The target is the Bll0869 protein from Bradyrhizobium.

Target sequence: MLRTTLALVVIATIPGRTSYAQQRPLTDAEKKIITSTYGSRLKDPLSAQYRWPNLIKAQADAPDYCFQVNAKNSYGGYVGFQTVLGSVTQRNGTVVGYRYKMGAESSSMMNDTASEFCAIGGYRFQ

Starting minibinder: MNFDDVQFDELSDRQIRILRRHMAKELKKGIPKEEVRELVKFLEKRLKKEPRNRAIKEQLKLLKDYLK

The two are predicted to dock like this:
Amino acid sequence: MLRTTLALVVIATIPGRTSYAQQRPLTDAEKKIITSTYGSRLKDPLSAQYRWPNLIKAQADAPDYCFQVNAKNSYGGYVGFQTVLGSVTQRNGTVVGYRYKMGAESSSMMNDTASEFCAIGGYRFQ
Amino acid sequence: MNFDDVQFDELSDRQIRILRRHMAKELKKGIPKEEVRELVKFLEKRLKKEPRNRAIKEQLKLLKDYLK
């Protein structure tokens, strides 16, 4: 029973582990690390609204990470959610650093590029 | 077109192809050549600091071809 079942189960189980083991939600502390870095790019960081998808490659040292931000412009009006591409630095499975790469900019070409990079990385937004 | 914050050194081959496609699409809109020359100067400065950066090399090829 064990030997026959083991041979069939090994073939069936190897491909299934990658999807779920590679993503996780961010903690509130990790979100603060990102917003304390990214917020310096905003006119009014305290009023900014965020969408936080799961970190997709949760076991990588410096994976790309995408979120959305809805920030106020200089006139106090919200500009709508825009996608931000960056990377997180992890230590012992915890985000300890963040680096902005592109997105939520004045250039539509760069914003479209950031959105496509996020999509191929598995980051989907409503 | 503002590349000051873009981190080209961490792009995969797939990401480099995507960036090249978006830049080519933007250039087809008829970007003023003076604006493209300024971007070339900026990227050449970056390339001197990162001489093996394939993403910068690929973007420079595309931009310089546009200026011909």

All structures and binding effects described here were predicted by computation, not measured.

The first variant carried I18R, in the binder's first helix, where Ile18 lay against the target's Glu116, Phe117 and Ile120. Predicted affinity decreased sharply. No reliable binding pose emerged. Even with a glutamate nearby, a charged side chain probably suited this largely nonpolar patch poorly.

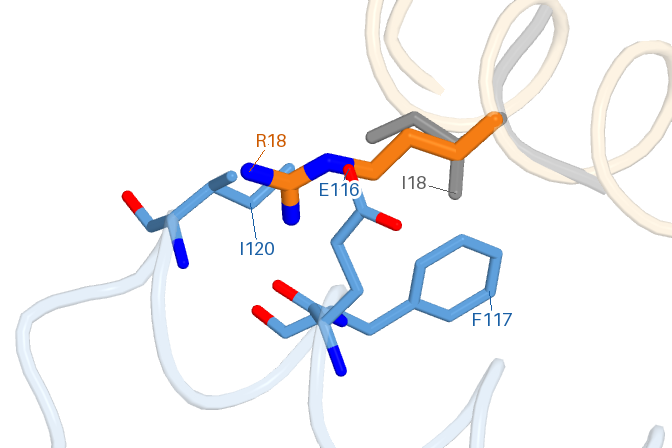
I18R, overlaid on the starting pose by target Glu116, Phe117 and Ile120, with the old side chain gray, the new one orange and the target's residues blue. In every panel, a dashed line is a polar contact in that particular model; a bond that most other predictions lack is treated as absent in the text.

D5A and H22K were tried together on the starting design. Asp5, in the binder's N-terminal loop, formed a salt bridge with target Arg41, while helical His22 touched target Met109, Asp112 and Thr113 and hydrogen-bonded to Glu116. Predicted binding was reduced. The pose was uncertain, and losing either the charge pair or the ring's fit could have been responsible.

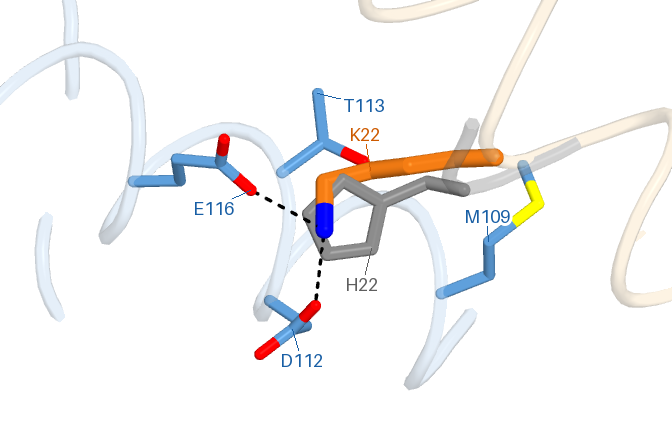
H22K near target Met109, Asp112, Thr113 and Glu116.

I18W put a large aromatic ring in place of the isoleucine that met target Glu116, Phe117 and Ile120. It was predicted to weaken binding greatly. With no dependable pose, the cause could only be inferred, but alongside I18R it suggested that size mattered here as well as hydrophobicity.

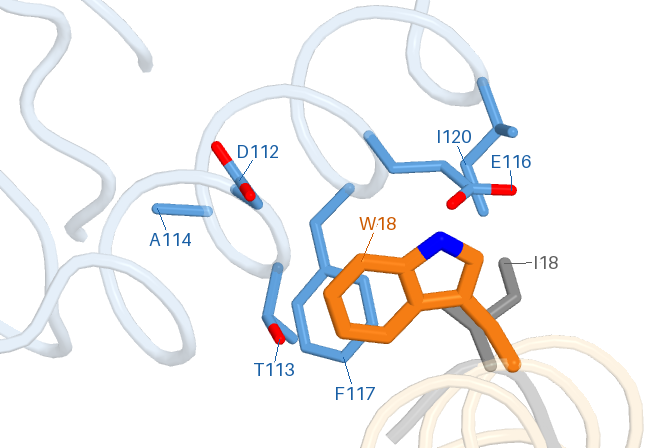
I18W, overlaid on the starting pose, near target Glu116, Phe117 and Ile120.

Another variant combined Q15W with I18A. Gln15, a helical turn before Ile18, hydrogen-bonded to target Asp64 and shared Phe117 with the isoleucine. Predicted affinity fell steeply, and the binder could not be placed with confidence. Tryptophan may have crowded the site, or alanine may have left a gap.

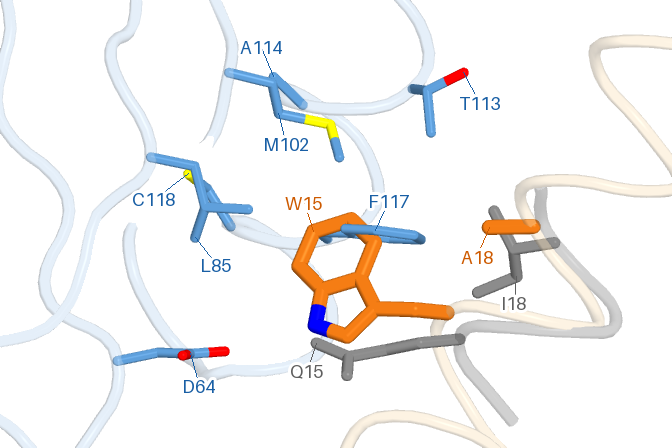
Q15W and I18A, overlaid on the starting pose, near target Asp64, Met102 and Phe117.

L19M and R21K altered the same helix, where Leu19 touched target Thr113 and Arg21 formed a salt bridge with target Glu116. The pair was expected to reduce affinity substantially. No convincing pose was found. Both changes kept the chemical class, so exact shape or reach may have mattered at one or both sites.

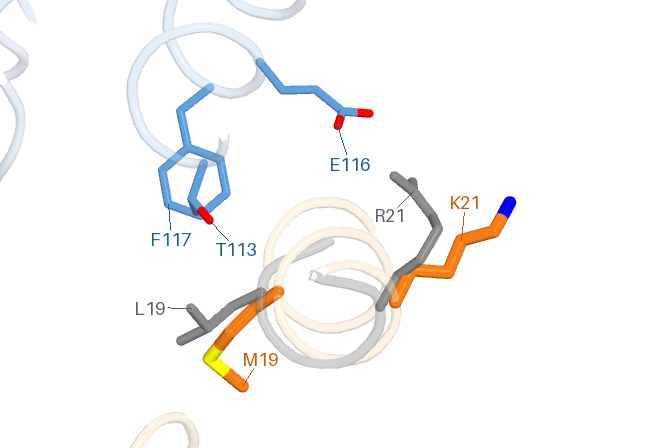
L19M and R21K, overlaid on the starting pose, near target Thr113, Glu116 and Phe117.

D5N neutralized the loop aspartate that paired with target Arg41. Predicted binding was improved, and this variant became the current lead. Asn5 only grazed the target's Arg41, Tyr100 and Lys101, which did not explain the gain, although the salt bridge was evidently dispensable.

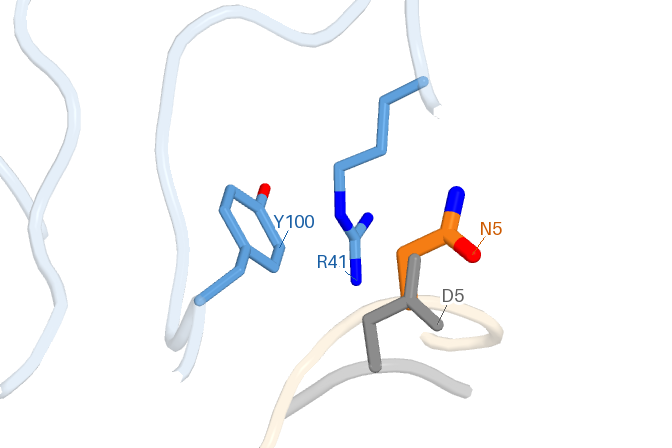
D5N beside target Arg41 and Tyr100.

D9E lengthened a loop residue that, in the current lead, formed a salt bridge with target Arg99. Predicted affinity decreased markedly. The pose became unreliable even though the charge was kept, perhaps because the loop's shape depended on the shorter side chain.

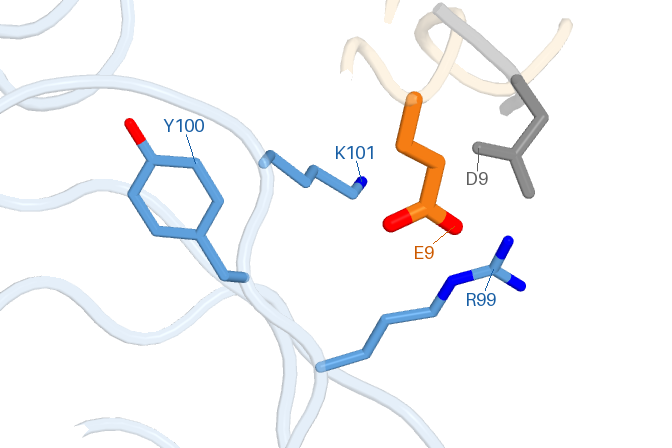
D9E near target Arg99, Tyr100 and Lys101.

Q7G removed the side chain of loop residue Gln7, which rested against target Lys101 and shared a backbone hydrogen bond with it. The change was predicted to weaken binding considerably. No trustworthy pose remained. Glycine's flexibility may have unsettled this backbone pairing in the current lead.

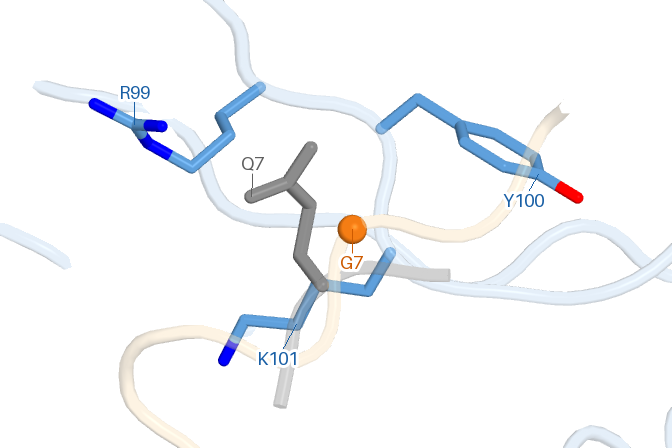
Q7G near target Arg99, Tyr100 and Lys101.

R14K and L19F were introduced together in the first helix. Arg14 touched target Ile120, and Leu19 by now touched target Met110 and Thr113. Predicted affinity increased greatly, making this the current lead. Lys14 kept the Ile120 contact, and Phe19 lay against target Met109 and Met110. Elsewhere, Gln7 reached target Arg99, while Phe3 left Met109 and Gln15 lost its hydrogen bond to Asp64. Methionines pack well around aromatic rings, a plausible source of the gain, but neither change was tested alone.

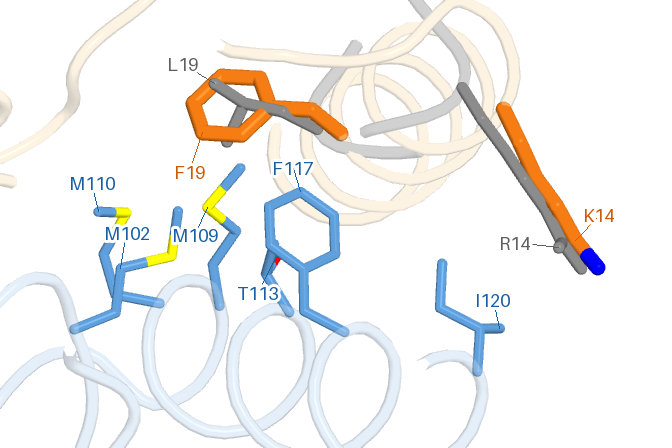
L19F and R14K with target Met109, Met110, Thr113 and Ile120.

K14R restored the arginine beside target Ile120, while E26S shortened a helical glutamate that touched target Met109. Predicted binding was much reduced, with no well-defined pose. The cause could have been a preference for lysine, the loss of glutamate's aliphatic stem against the methionine, or both.

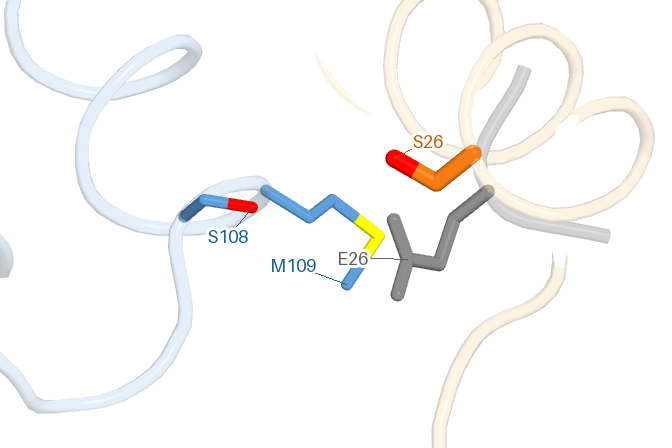
E26S near target Ser108 and Met109.

E10Y came with K14A. Glu10, in the loop, formed salt bridges with target Arg99 and Lys101, and Lys14 covered target Ile120. The combination was expected to reduce affinity severely. The pose was doubtful. Tyrosine could not supply the negative charge, and alanine was probably too short to reach Ile120.

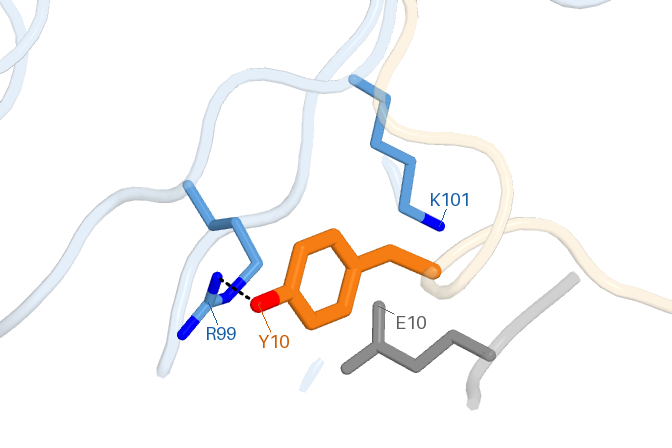
E10Y near target Arg99 and Lys101.

Q7G was then paired with L11W. In the current lead's loop, Gln7 touched target Arg99 and Leu11 touched target Phe117. Predicted affinity dropped sharply. Trp11 met both Met102 and Phe117 on the target, but Gly7 made no lasting contact, and the binder's Met1, Phe3 and Asn5 lost contact with target Met109, Met110 and Tyr100, respectively. The bulky ring may have displaced the loop.

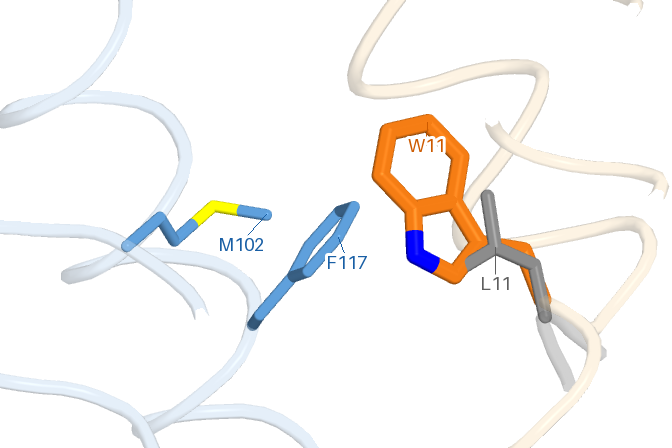
L11W against target Met102 and Phe117.

D9E was revisited in the current lead, where Asp9 had no persistent contact with the target. It was again predicted to weaken binding greatly. Glu9 also stayed clear of the target, yet the binder's Met1 lost target Met109 and Gln7 lost Arg99. This pointed to an indirect effect on loop conformation.

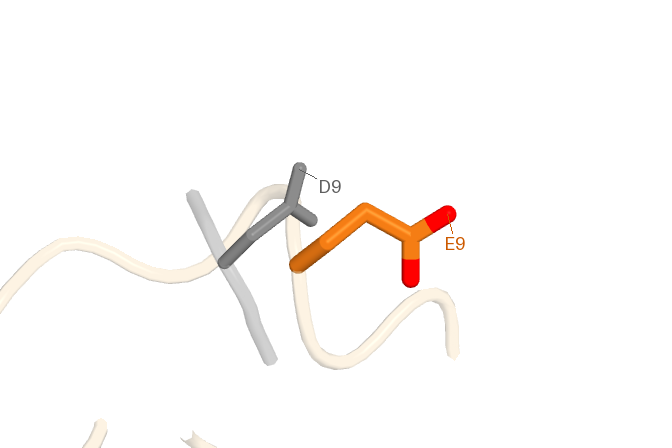
D9E, with no target residue close enough to be drawn.

L11W was next made alone, replacing the leucine against target Phe117. Predicted binding was strongly reduced. Trp11 added a contact with target Met102, and the binder's Asp9 regained its salt bridge to Arg99, but Met1 lost target Met109 and Asn5 lost Tyr100 and Lys101. Tryptophan alone thus sufficed for a large predicted loss, apparently making local contacts at the expense of the rest of the loop.

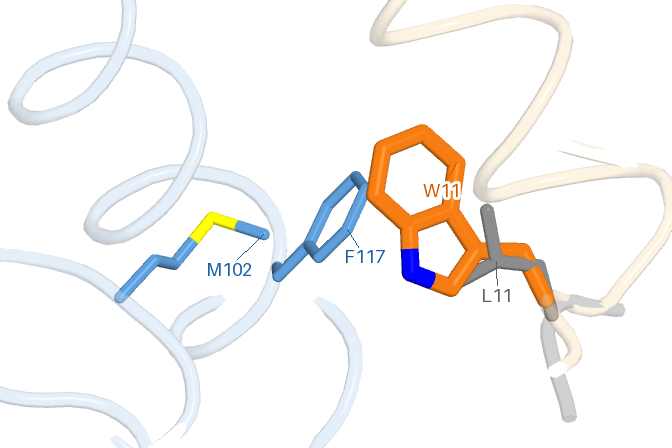
L11W as a single change, beside target Met102 and Phe117.

F19W enlarged the helical ring that lay against target Met109 and Met110. Predicted affinity decreased steeply, and no credible pose was obtained. A site that accommodated phenylalanine may have been too tight for the larger indole.

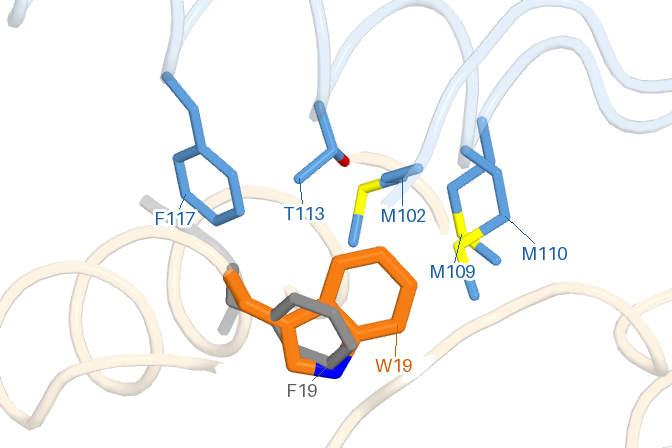
F19W near target Met109, Met110, Thr113 and Phe117.

Q7G was also combined with I31V. Gln7 touched target Arg99, whereas Ile31, in a loop after the first helix, had no regular target contact. This variant was expected to enhance affinity and became the current lead. Neither new residue engaged the target consistently, but Asn5 gained a backbone hydrogen bond to target Arg99, and Gln15 recovered its bond to Asp64. Glycine may have let the loop settle differently in this background, although it had fared badly before and the contribution of I31V was not separated.

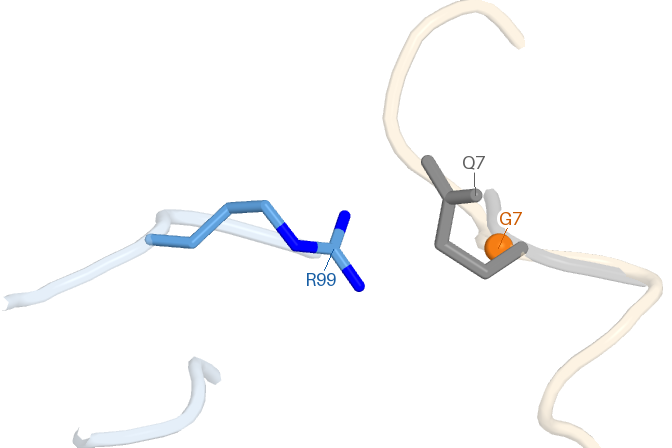
Q7G near target Arg99.

E10D shortened the loop glutamate that bridged target Arg99 and Lys101. Predicted binding was greatly reduced. Aspartate kept only the Lys101 salt bridge, while the binder's Phe3 lost target Met110 and Asn5 lost both Tyr100 and its hydrogen bond to Arg99. Glutamate's extra methylene was probably needed to reach both charges and anchor the loop.

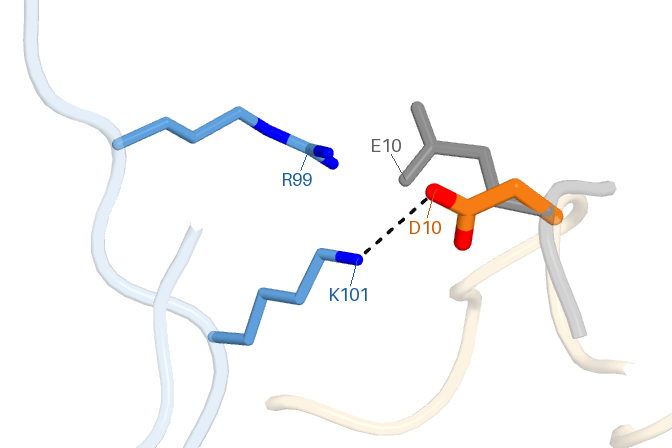
E10D with target Arg99 and Lys101.

L11W was joined by F42S. Leu11 touched target Phe117, while Phe42, in the binder's second helix, made no sustained target contact. A large decrease in affinity was predicted. Trp11 again met target Met102 and Phe117, and Phe3 gained Met109, but Asn5 lost its contacts with target Arg99, Tyr100 and Lys101. The pattern resembled L11W alone, though Ser42, also clear of the target, might have loosened the binder's fold.

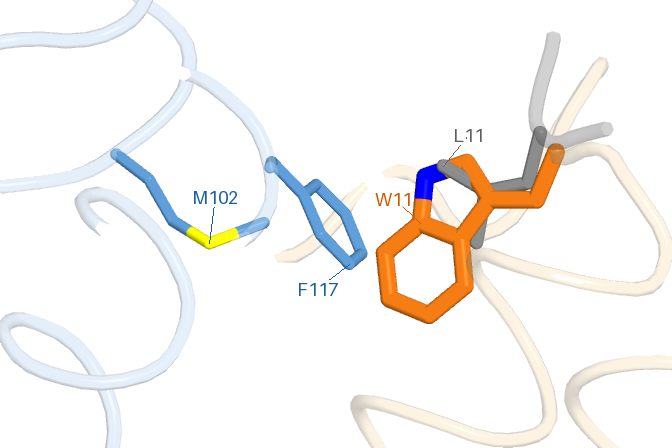
L11W in the variant also carrying F42S, beside target Met102 and Phe117.

The best design overall carried D5N, Q7G, R14K, L19F and I31V. Its predicted binding was much improved over the start, and its interface was modelled with confidence.

Final sequence: MNFDNVGFDELSDKQIRIFRRHMAKELKKGVPKEEVRELVKFLEKRLKKEPRNRAIKEQLKLLKDYLK

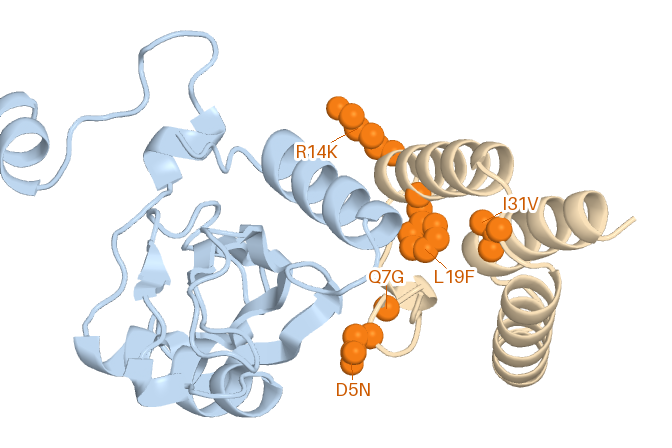
The final complex, with the target pale blue, the binder pale orange and the side chains that differ from the start as orange spheres.

Taken together, the predictions favored a binder helix with closely fitted side chains along the target's helical surface from Met109 to Ile120. Binder position 18 suited a medium-sized aliphatic residue, isoleucine, against target Phe117 and Ile120. Position 19 did best as phenylalanine, finally against target Met109 and Thr113, in designs that also had Lys14 at Ile120. The binder's Gln15, Arg21 and His22 supplied polar bonds to target Asp64 and Glu116, and Glu26 touched Met109, though none of these was varied alone.

In the N-terminal loop, the predictions favored glutamate at position 10 to span target Arg99 and Lys101, leucine at 11 against Phe117, neutral asparagine at 5 beside the target's strand, and aspartate at 9 even without a direct contact. The binder's Met1, Phe3 and Val6 covered target methionines 109, 110 and 102. Glycine at 7 was favored only alongside Val31 in the design already bearing Lys14 and Phe19. The changes to avoid were tryptophan at 11, 18 or 19, arginine at 18, and swapping the lengths of the acidic side chains at 9 or 10.